Nanobody mutations at the surface of a hydrolase

The target is a hydrolase, or possibly one domain of it: MLRVEDSVVVLIDVQGKLAELMHEKEQLYQQLKILLRGARVLEVPILWLEQYPQGLGPTVPEISALLEGLEPIDKTSFSACGAEQFQQALRDVDRSTVVVAGIEGHVCVYQTVQDLLVAGFSVEVVGDAVSSRTAANRRAGLERMERLGAGMVTVEMVLFEWLREAGTAAFKEISKLVR

The starting nanobody, numbered sequentially along its chain, is: QVQLVESGGGLVQAGGSLRLSCAVSGRTDDTRAMGWFRQAPGKEREFVATITWKRANPLYADSVKGRFTISRDTAKNMVFLQMNSLKIEDTALYYCAVHERYLVAAGLRASYYAYWGQGTQVTVSS

The predicted pose of the binder on its target:
Amino acid sequence: MLRVEDSVVVLIDVQGKLAELMHEKEQLYQQLKILLRGARVLEVPILWLEQYPQGLGPTVPEISALLEGLEPIDKTSFSACGAEQFQQALRDVDRSTVVVAGIEGHVCVYQTVQDLLVAGFSVEVVGDAVSSRTAANRRAGLERMERLGAGMVTVEMVLFEWLREAGTAAFKEISKLVR
Amino acid sequence: QVQLVESGGGLVQAGGSLRLSCAVSGRTDDTRAMGWFRQAPGKEREFVATITWKRANPLYADSVKGRFTISRDTAKNMVFLQMNSLKIEDTALYYCAVHERYLVAAGLRASYYAYWGQGTQVTVSS
Repeated sequence: MLRVEDSVVVLIDVQGKLAELMHEKEQLYQQLKILLRGARVLEVPILWLEQYPQGLGPTVPEISALLEGLEPIDKTSFSACGAEQFQQALRDVDRSTVVVAGIEGHVCVYQTVQDLLVAGFSVEVVGDAVSSRTAANRRAGLERMERLGAGMVTVEMVLFEWLREAGTAAFKEISKLVR
Repeated sequence: QVQLVESGGGLVQAGGSLRLSCAVSGRTDDTRAMGWFRQAPGKEREFVATITWKRANPLYADSVKGRFTISRDTAKNMVFLQMNSLKIEDTALYYCAVHERYLVAAGLRASYYAYWGQGTQVTVSS
């Protein structure tokens, strides 16, 4: 069961024109927004990645608008673990469970998840907040990560595991996000 | 040695405005964000606003959002807080602070900030 105090969200590379080309882009953006708003309500740390933003552009505005007070960690490696700043941020946040979302499921997401699993983290991949340019590549990425030992979850599964119970102020806030 | 000096506090009528300044000396490349906190008598220090150093990405407490604006000047190593539509409840000692760790959950907690100024008093009268 996911716990707020053990979790960190890793948001991977939701940038520019590439993000606009994702399979089911509108649903991807909706689920990403729900995940990020929920993480902010519950005070779950967010590590925000951008791939080569000089070339790929910044994180799309409707996602970056939810990351007030945060800055992205830039990388040129496909795996976020190839960036020293990300490695340091992981050590600083000191969480054992990584909740992963972003793009592309078969490239940066997949390679980051593999590295995190090798490093000994528990990894939960938020399948409805991960995409690729094609349905086939998304499916292949998700299936590969599951075979490697990552958990497969949805945004609602994550939020409700963090909440654990109804009737709290946090529950009311989160319920509004998911209807 | 990082040192922070706040200025611009004072007495102002409700509905009025003040602009706080914070001069930073000895800042290192580890600076990630700077923020403003405040403390009213008998209360804990509370978050007001933070701004990231490189991208100028701000975050505000709900109680001040829409009324206060944080900004920074990297060339002068300064951070500012423009306070408009001031309320009696805004009366407090205002502290400037430096955050040198990665911003993972936003800089809402005072414990995230490594260096602090001595504070500047803001008093809002009816």

All structures and effects on binding described here are computational estimates that have not been tested by experiment.

1. Asp29Phe + Arg32Lys + Ala106Gly outperforms the starting nanobody in silico and becomes the current lead. In CDR1, position 29 has no steady target contact before or after, and position 32 only grazes the surface. In CDR3, Ala106 brushes target Arg40, Glu68 and Leu70, whereas glycine brushes target Gly69 and Leu70. Nearby, binder Tyr102 gains packing against target Leu47 and a hydrogen bond to the backbone of target Glu71, while binder Val104 loses its backbone hydrogen bond with target Ile46 and its contact with Leu47. Glycine may let the loop settle differently, but no single mutation can be credited.

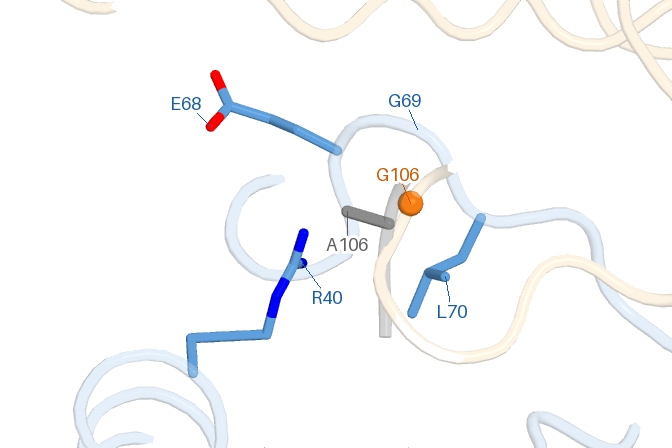
Ala106Gly is shown with the old side chain in gray, the new residue in orange, and target Arg40, Glu68, Gly69 and Leu70 in blue. Here and below, any dashes link polar atoms that lie close in one sampled model; the discussion ignores those that don't recur across predictions.

2. Gly106Lys + Arg109Leu comes out behind the current lead in the prediction and is dropped. Lys106 packs against target Glu43 and forms a salt bridge with it, while Leu109 gives up the arginine's faint contact with that residue. Elsewhere, binder Lys54 loses its salt bridge to target Asp74. A new charge pair therefore does not guarantee a net gain.

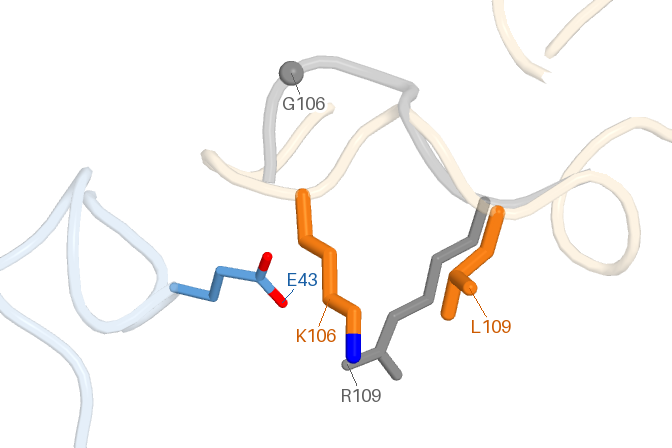
Gly106Lys + Arg109Leu is shown beside target Glu43, with the old binder laid onto the new pose.

3. Lys54Phe underperforms the current lead by a wide margin in silico. This CDR2 lysine lies against target Glu71 and pairs with target Asp74. Phenylalanine retains only the hydrogen bond from its backbone to Glu71. A flexible, positive side chain probably suits this acidic patch better than an uncharged ring, and Lys54 stays.

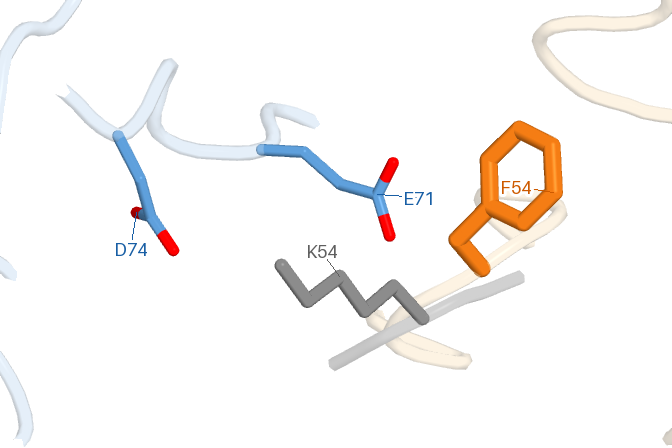
Lys54Phe is shown with target Glu71 and Asp74.

4. Ala105Tyr comes out ahead in the prediction and joins the current lead. Alanine makes no lasting target contact, whereas tyrosine rests against target Pro45 and hydrogen-bonds to target Arg95. Binder Val104 also recovers its backbone bond with target Ile46 and packs against target Ile46 and Leu47. In exchange, binder Thr52 and Tyr102 lose their hydrogen bonds to target Glu71, and Tyr102 leaves Leu47. The gain belongs to this one mutation, plausibly because a ring with a polar tip can serve both a nonpolar proline and a nearby arginine.

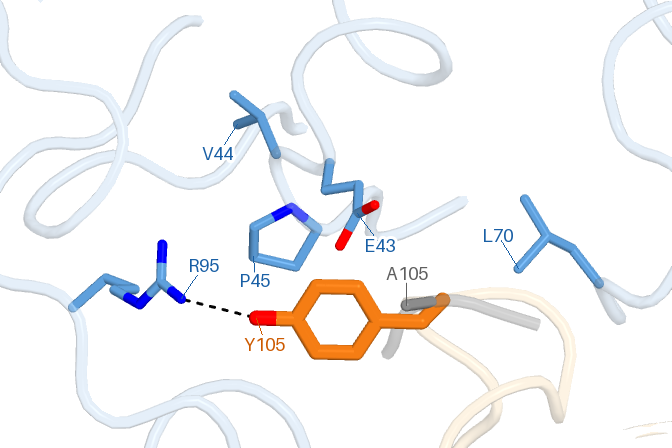
Ala105Tyr is shown among target Glu43, Val44, Pro45, Leu70 and Arg95.

5. Gly107Phe falls far behind the current lead in the prediction. The CDR3 glycine only skims target Gly69, and the mutant cannot be placed reliably on the target, so its contacts are unknown. The loop may lack room for a ring or may need glycine's backbone freedom. Gly107 is retained.

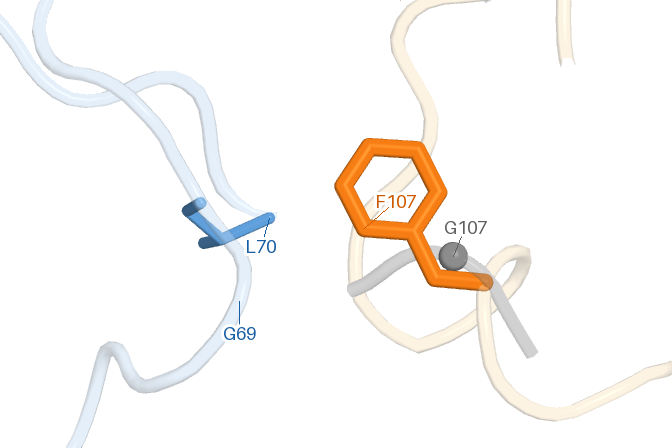
Gly107Phe is shown near target Gly69 and Leu70.

6. With Tyr102Arg + Gly107Arg, the nanobody greatly underperforms in silico, and neither mutation is kept. In the current lead, Tyr102 lies against target Ile73, Gln85, Gln88 and Ala89, while Gly107 sits lightly by target Gly69. The mutant has no dependable binding geometry. Losing Gly107 is again a possible cause, although its effect cannot be separated from that of Arg102.

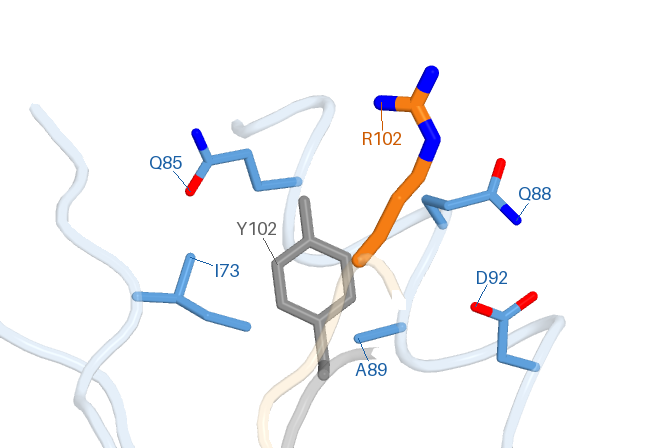
Tyr102Arg is shown with target Ile73, Gln85, Gln88, Ala89 and Asp92, with the mutant laid onto the earlier design's pose.

7. Arg55Asn + Leu103Gly + Tyr105Pro comes out far behind in the prediction and is discarded. Arg55 in CDR2 forms salt bridges with target Glu50 and Asp74, packs against target Glu71 and Pro72, and bonds to Glu71 through its backbone. Asparagine keeps only the Glu71 packing. Gly103 trades leucine's contact with target Leu70 for a backbone bond to target Ile46, while binder Val104 loses its hold on target Pro45 and Ile46. Pro105 makes only glancing contacts in place of tyrosine's. Both loops give up interactions, so the cost may be shared.

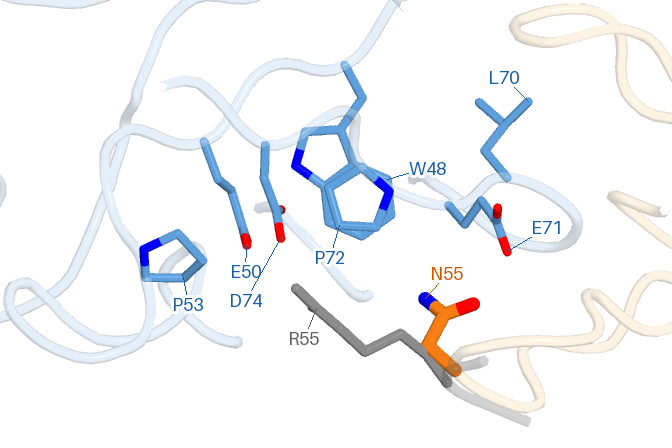
Arg55Asn is shown with target residues including Glu50, Glu71, Pro72 and Asp74.

8. Lys54Asn + Asn57Ile + Tyr105Gln underperforms heavily in silico, leaving the current lead unchanged. No trustworthy pose emerges, so we can reason only from what is removed. Lys54 supplies the charge facing target Asp74, and Tyr105 the ring against target Pro45. Asn57, in CDR2, hydrogen-bonds to the backbone of target Leu67 and Leu70, which an isoleucine side chain cannot do. Any of these losses could matter.

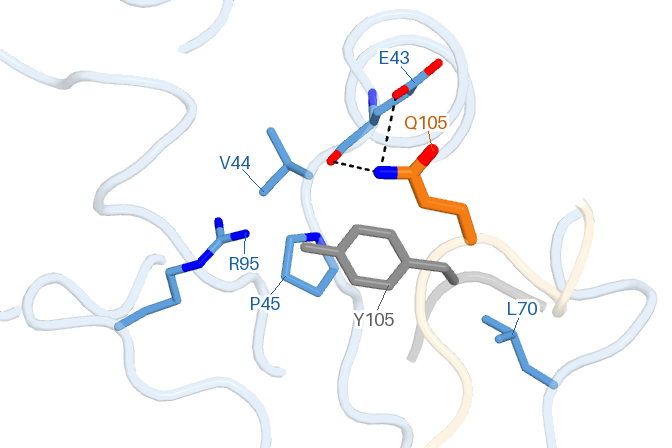
Tyr105Gln is shown with target Glu43, Val44, Pro45, Leu70 and Arg95.

9. The prediction puts Leu59Phe + Leu103Tyr + Tyr105Leu far behind the current lead, which stands. Before mutation, Leu59 in CDR2 rests on target Glu68 and Leu103 in CDR3 on target Leu70. The mutant's placement is uncertain. Larger rings might crowd these sites, and Leu105 cannot reproduce tyrosine's hydrogen bond to target Arg95, but the individual effects are unresolved.

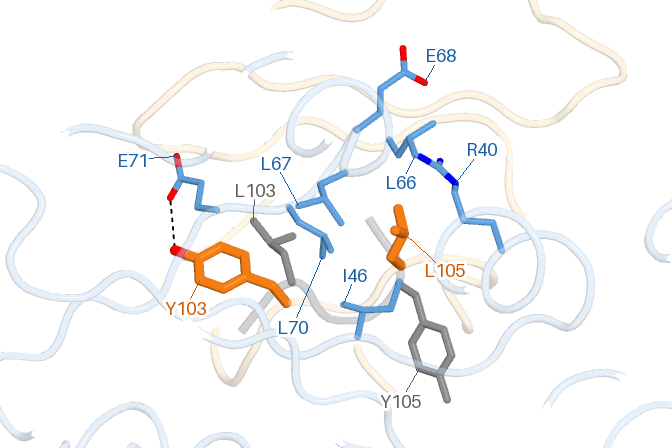
Leu103Tyr + Tyr105Leu is shown with target residues including Arg40, Ile46, Leu67, Glu68 and Leu70.

10. Asn57Asp + Leu59Asn also underperforms sharply in silico and is set aside. Both original residues pack against target Glu68, and the mutant yields no reliable complex. Aspartate resembles asparagine in shape, but it lacks the amide that can donate hydrogen bonds to the target backbone, and it would bring negative charge near Glu68. This may explain the result, as may the loss of leucine's nonpolar surface.

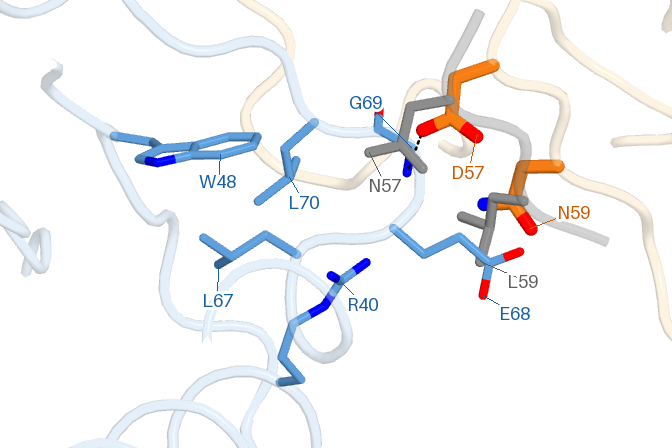
Asn57Asp + Leu59Asn is shown with target Arg40, Trp48 and the stretch from Leu67 to Leu70.

11. Tyr102Ile + Arg109Met comes out about level in the prediction, so the current lead is retained. Isoleucine preserves packing against target Ile73, Gln85 and Ala89, though not Gln88. Methionine loses the salt bridge that Arg109 makes with target Glu43 in this lead, and binder Val104 trades packing on target Ile46 for target Val93. Neither the ring at 102 nor the charge at 109 appears essential, although opposing effects could cancel.

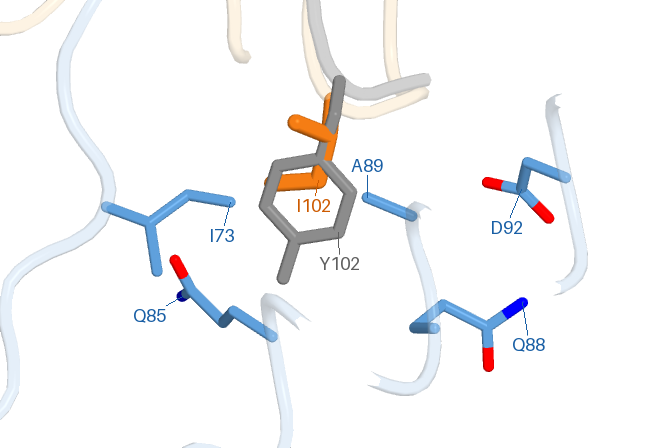
Tyr102Ile is shown against target Ile73, Gln85, Gln88, Ala89 and Asp92.

12. Arg55Tyr + Leu103Trp trails the current lead by a large margin in silico and is not carried forward. Its position on the target is unresolved. Tyrosine cannot replace arginine's salt bridges to target Glu50 and Asp74, and tryptophan may be too bulky for leucine's place against target Leu70. Either change could be responsible.

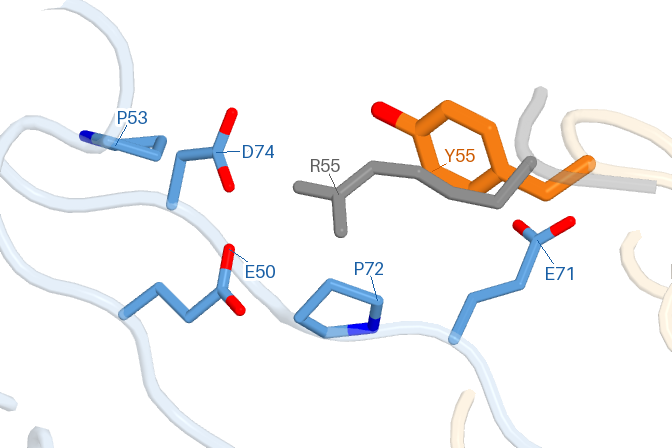
Arg55Tyr is shown with target Glu50, Pro53, Glu71, Pro72 and Asp74.

13. Tyr102Pro + Tyr112Glu outperforms in silico, and this mutant becomes the current lead. Proline covers less of the target than tyrosine, packing against the helical target residues Ala89 and Asp92. Binder Arg101 gains a salt bridge to Asp92, and binder Thr52 regains its hydrogen bond to target Glu71. Tyr112 has no steady target contact, and its replacement puts a negative charge near Asp92, which would ordinarily be unfavorable. Proline may shape CDR3 so that Arg101 reaches its partner, but neither mutation is tested alone.

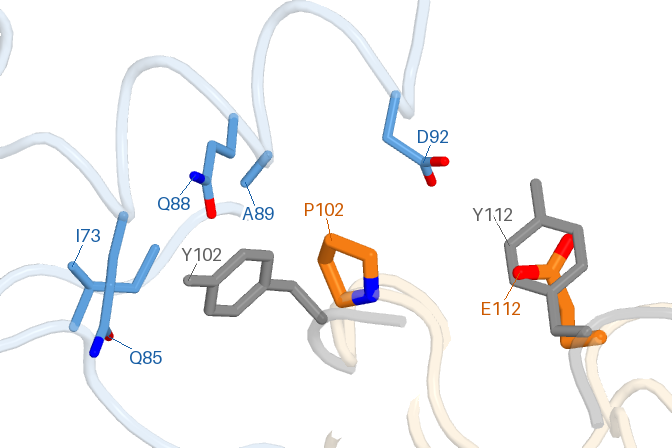
Tyr102Pro + Tyr112Glu is shown with target Ile73, Gln85, Gln88, Ala89 and Asp92.

14. Tyr105Pro alone comes out far behind the current lead in the prediction. Tyrosine packs against target Glu43 and Pro45 and bonds to target Arg95. Proline packs against target Pro45, Ile46 and Leu70 but offers no such bond. Binder Val104 loses its backbone bond and packing with Ile46, and binder Arg101 its salt bridge, although binder Lys54 regains contacts with target Glu71 and Asp74. Proline probably disturbs the neighboring loop as well as removing a useful side chain, and Tyr105 stays.

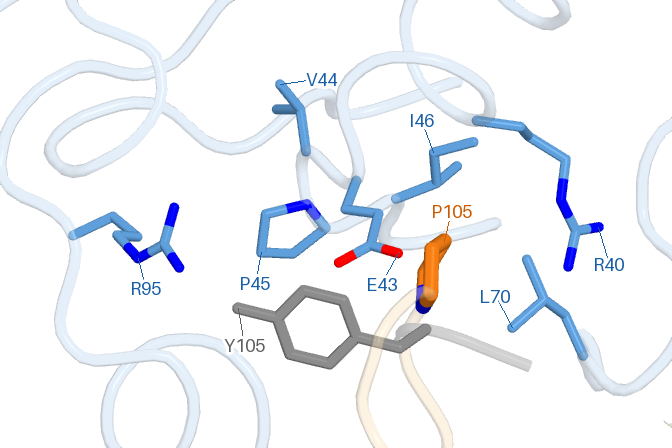
Tyr105Pro is shown with target residues including Glu43, Pro45, Ile46, Leu70 and Arg95.

15. Arg55Phe + Tyr105Phe strongly underperforms in silico and is rejected. The modeled complex is too uncertain to read. Phe55 lacks the charge that pairs with target Glu50 and Asp74, while Phe105 keeps a ring but lacks the hydroxyl for target Arg95. Because the changes come together, this mutant does not establish how much that hydroxyl matters.

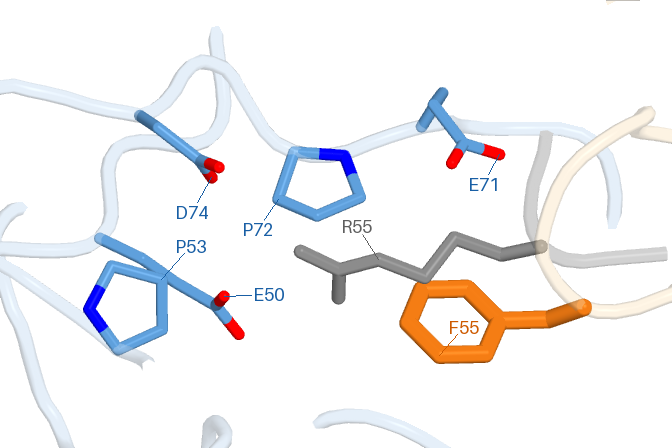
Arg55Phe is shown beside target Glu50, Pro53, Glu71, Pro72 and Asp74.

16. Ala56Leu lands far behind in the prediction, so alanine remains. This CDR2 alanine only grazes target Glu71, and leucine makes no steady contact. However, binder Arg55 loses its salt bridge to target Asp74, while binder Pro102 and Val104 lose packing against target Asp92 and Ile46, respectively. The effect seems indirect, perhaps through a shift in how the loops sit.

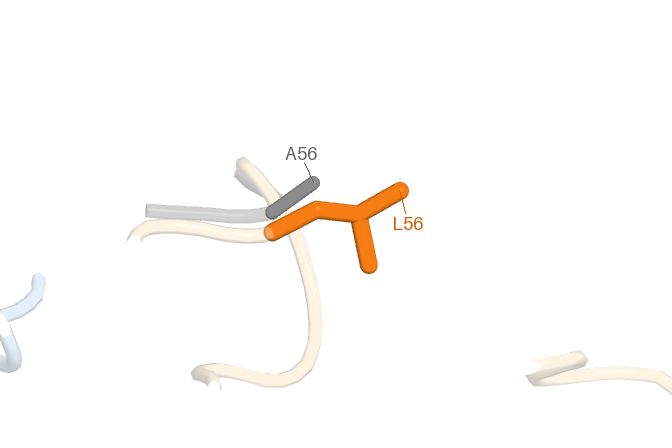
Ala56Leu is shown with no target residue close enough to be drawn.

17. Arg55Val + Arg101His underperforms the current lead by a long way in silico and is dropped. No convincing pose is found. Valine cannot form Arg55's salt bridges to target Glu50 and Asp74, and the shorter, mostly neutral histidine is a doubtful substitute for Arg101 opposite target Asp92. Lost charge pairing is a likely explanation, with each position's share unknown.

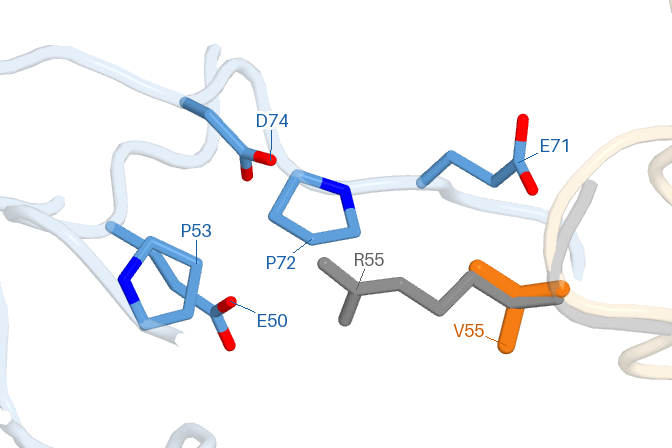
Arg55Val is shown with target Glu50, Pro53, Glu71, Pro72 and Asp74, with the mutant laid onto the earlier design's pose.

The best design overall is mutant 13, which comes out far ahead of the starting nanobody in the prediction and has a confidently modeled interface. It carries Asp29Phe + Arg32Lys + Tyr102Pro + Ala105Tyr + Ala106Gly + Tyr112Glu.

Its sequence is: QVQLVESGGGLVQAGGSLRLSCAVSGRTFDTKAMGWFRQAPGKEREFVATITWKRANPLYADSVKGRFTISRDTAKNMVFLQMNSLKIEDTALYYCAVHERPLVYGGLRASEYAYWGQGTQVTVSS

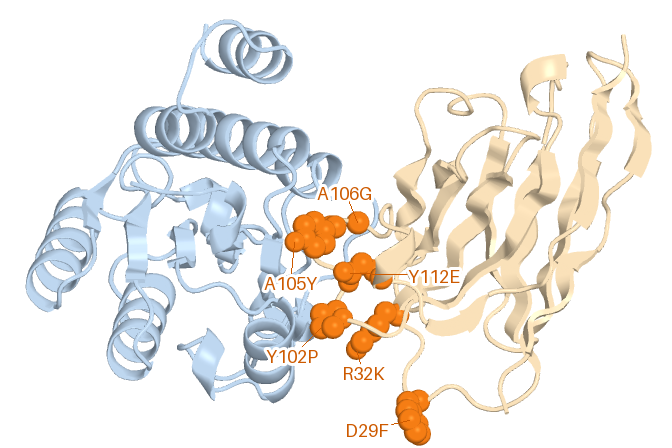
The final complex is shown with the target in pale blue, the binder in pale orange, and side chains that differ from the start as orange spheres.

Against this target, the predictions favor a CDR2 that brings positive charge to target Glu50, Glu71 and Asp74. Lysine at binder position 54 is strongly preferred to phenylalanine, and every mutant lacking Arg55 fares far worse, though each also carries other changes. Along the target loop from Leu67 to Glu71, binder Thr52 and Asn57 supply small polar side chains, Pro58 a backbone hydrogen bond, and Leu59 packing. Binder framework residue Lys65 adds a salt bridge to target Glu68.

In CDR3, the predictions favor moderately sized nonpolar residues, with Leu103 against target Leu70 and Val104 along target Pro45 to Leu47, its backbone bonded to Ile46. Tyrosine at 105, reaching target Pro45 and Arg95, is the one gain traced to a single mutation. Binder Arg101 and Arg109 pair with target Asp92 and Glu43, respectively, although Arg109 seems replaceable. Position 102 accepts isoleucine or proline in the combinations tried.

The predictions argue against removing CDR2's positive charges or the Asn57 amide, placing proline at binder position 105, and adding bulk at binder Ala56 or Gly107, where small residues appear to matter despite scarcely touching the target.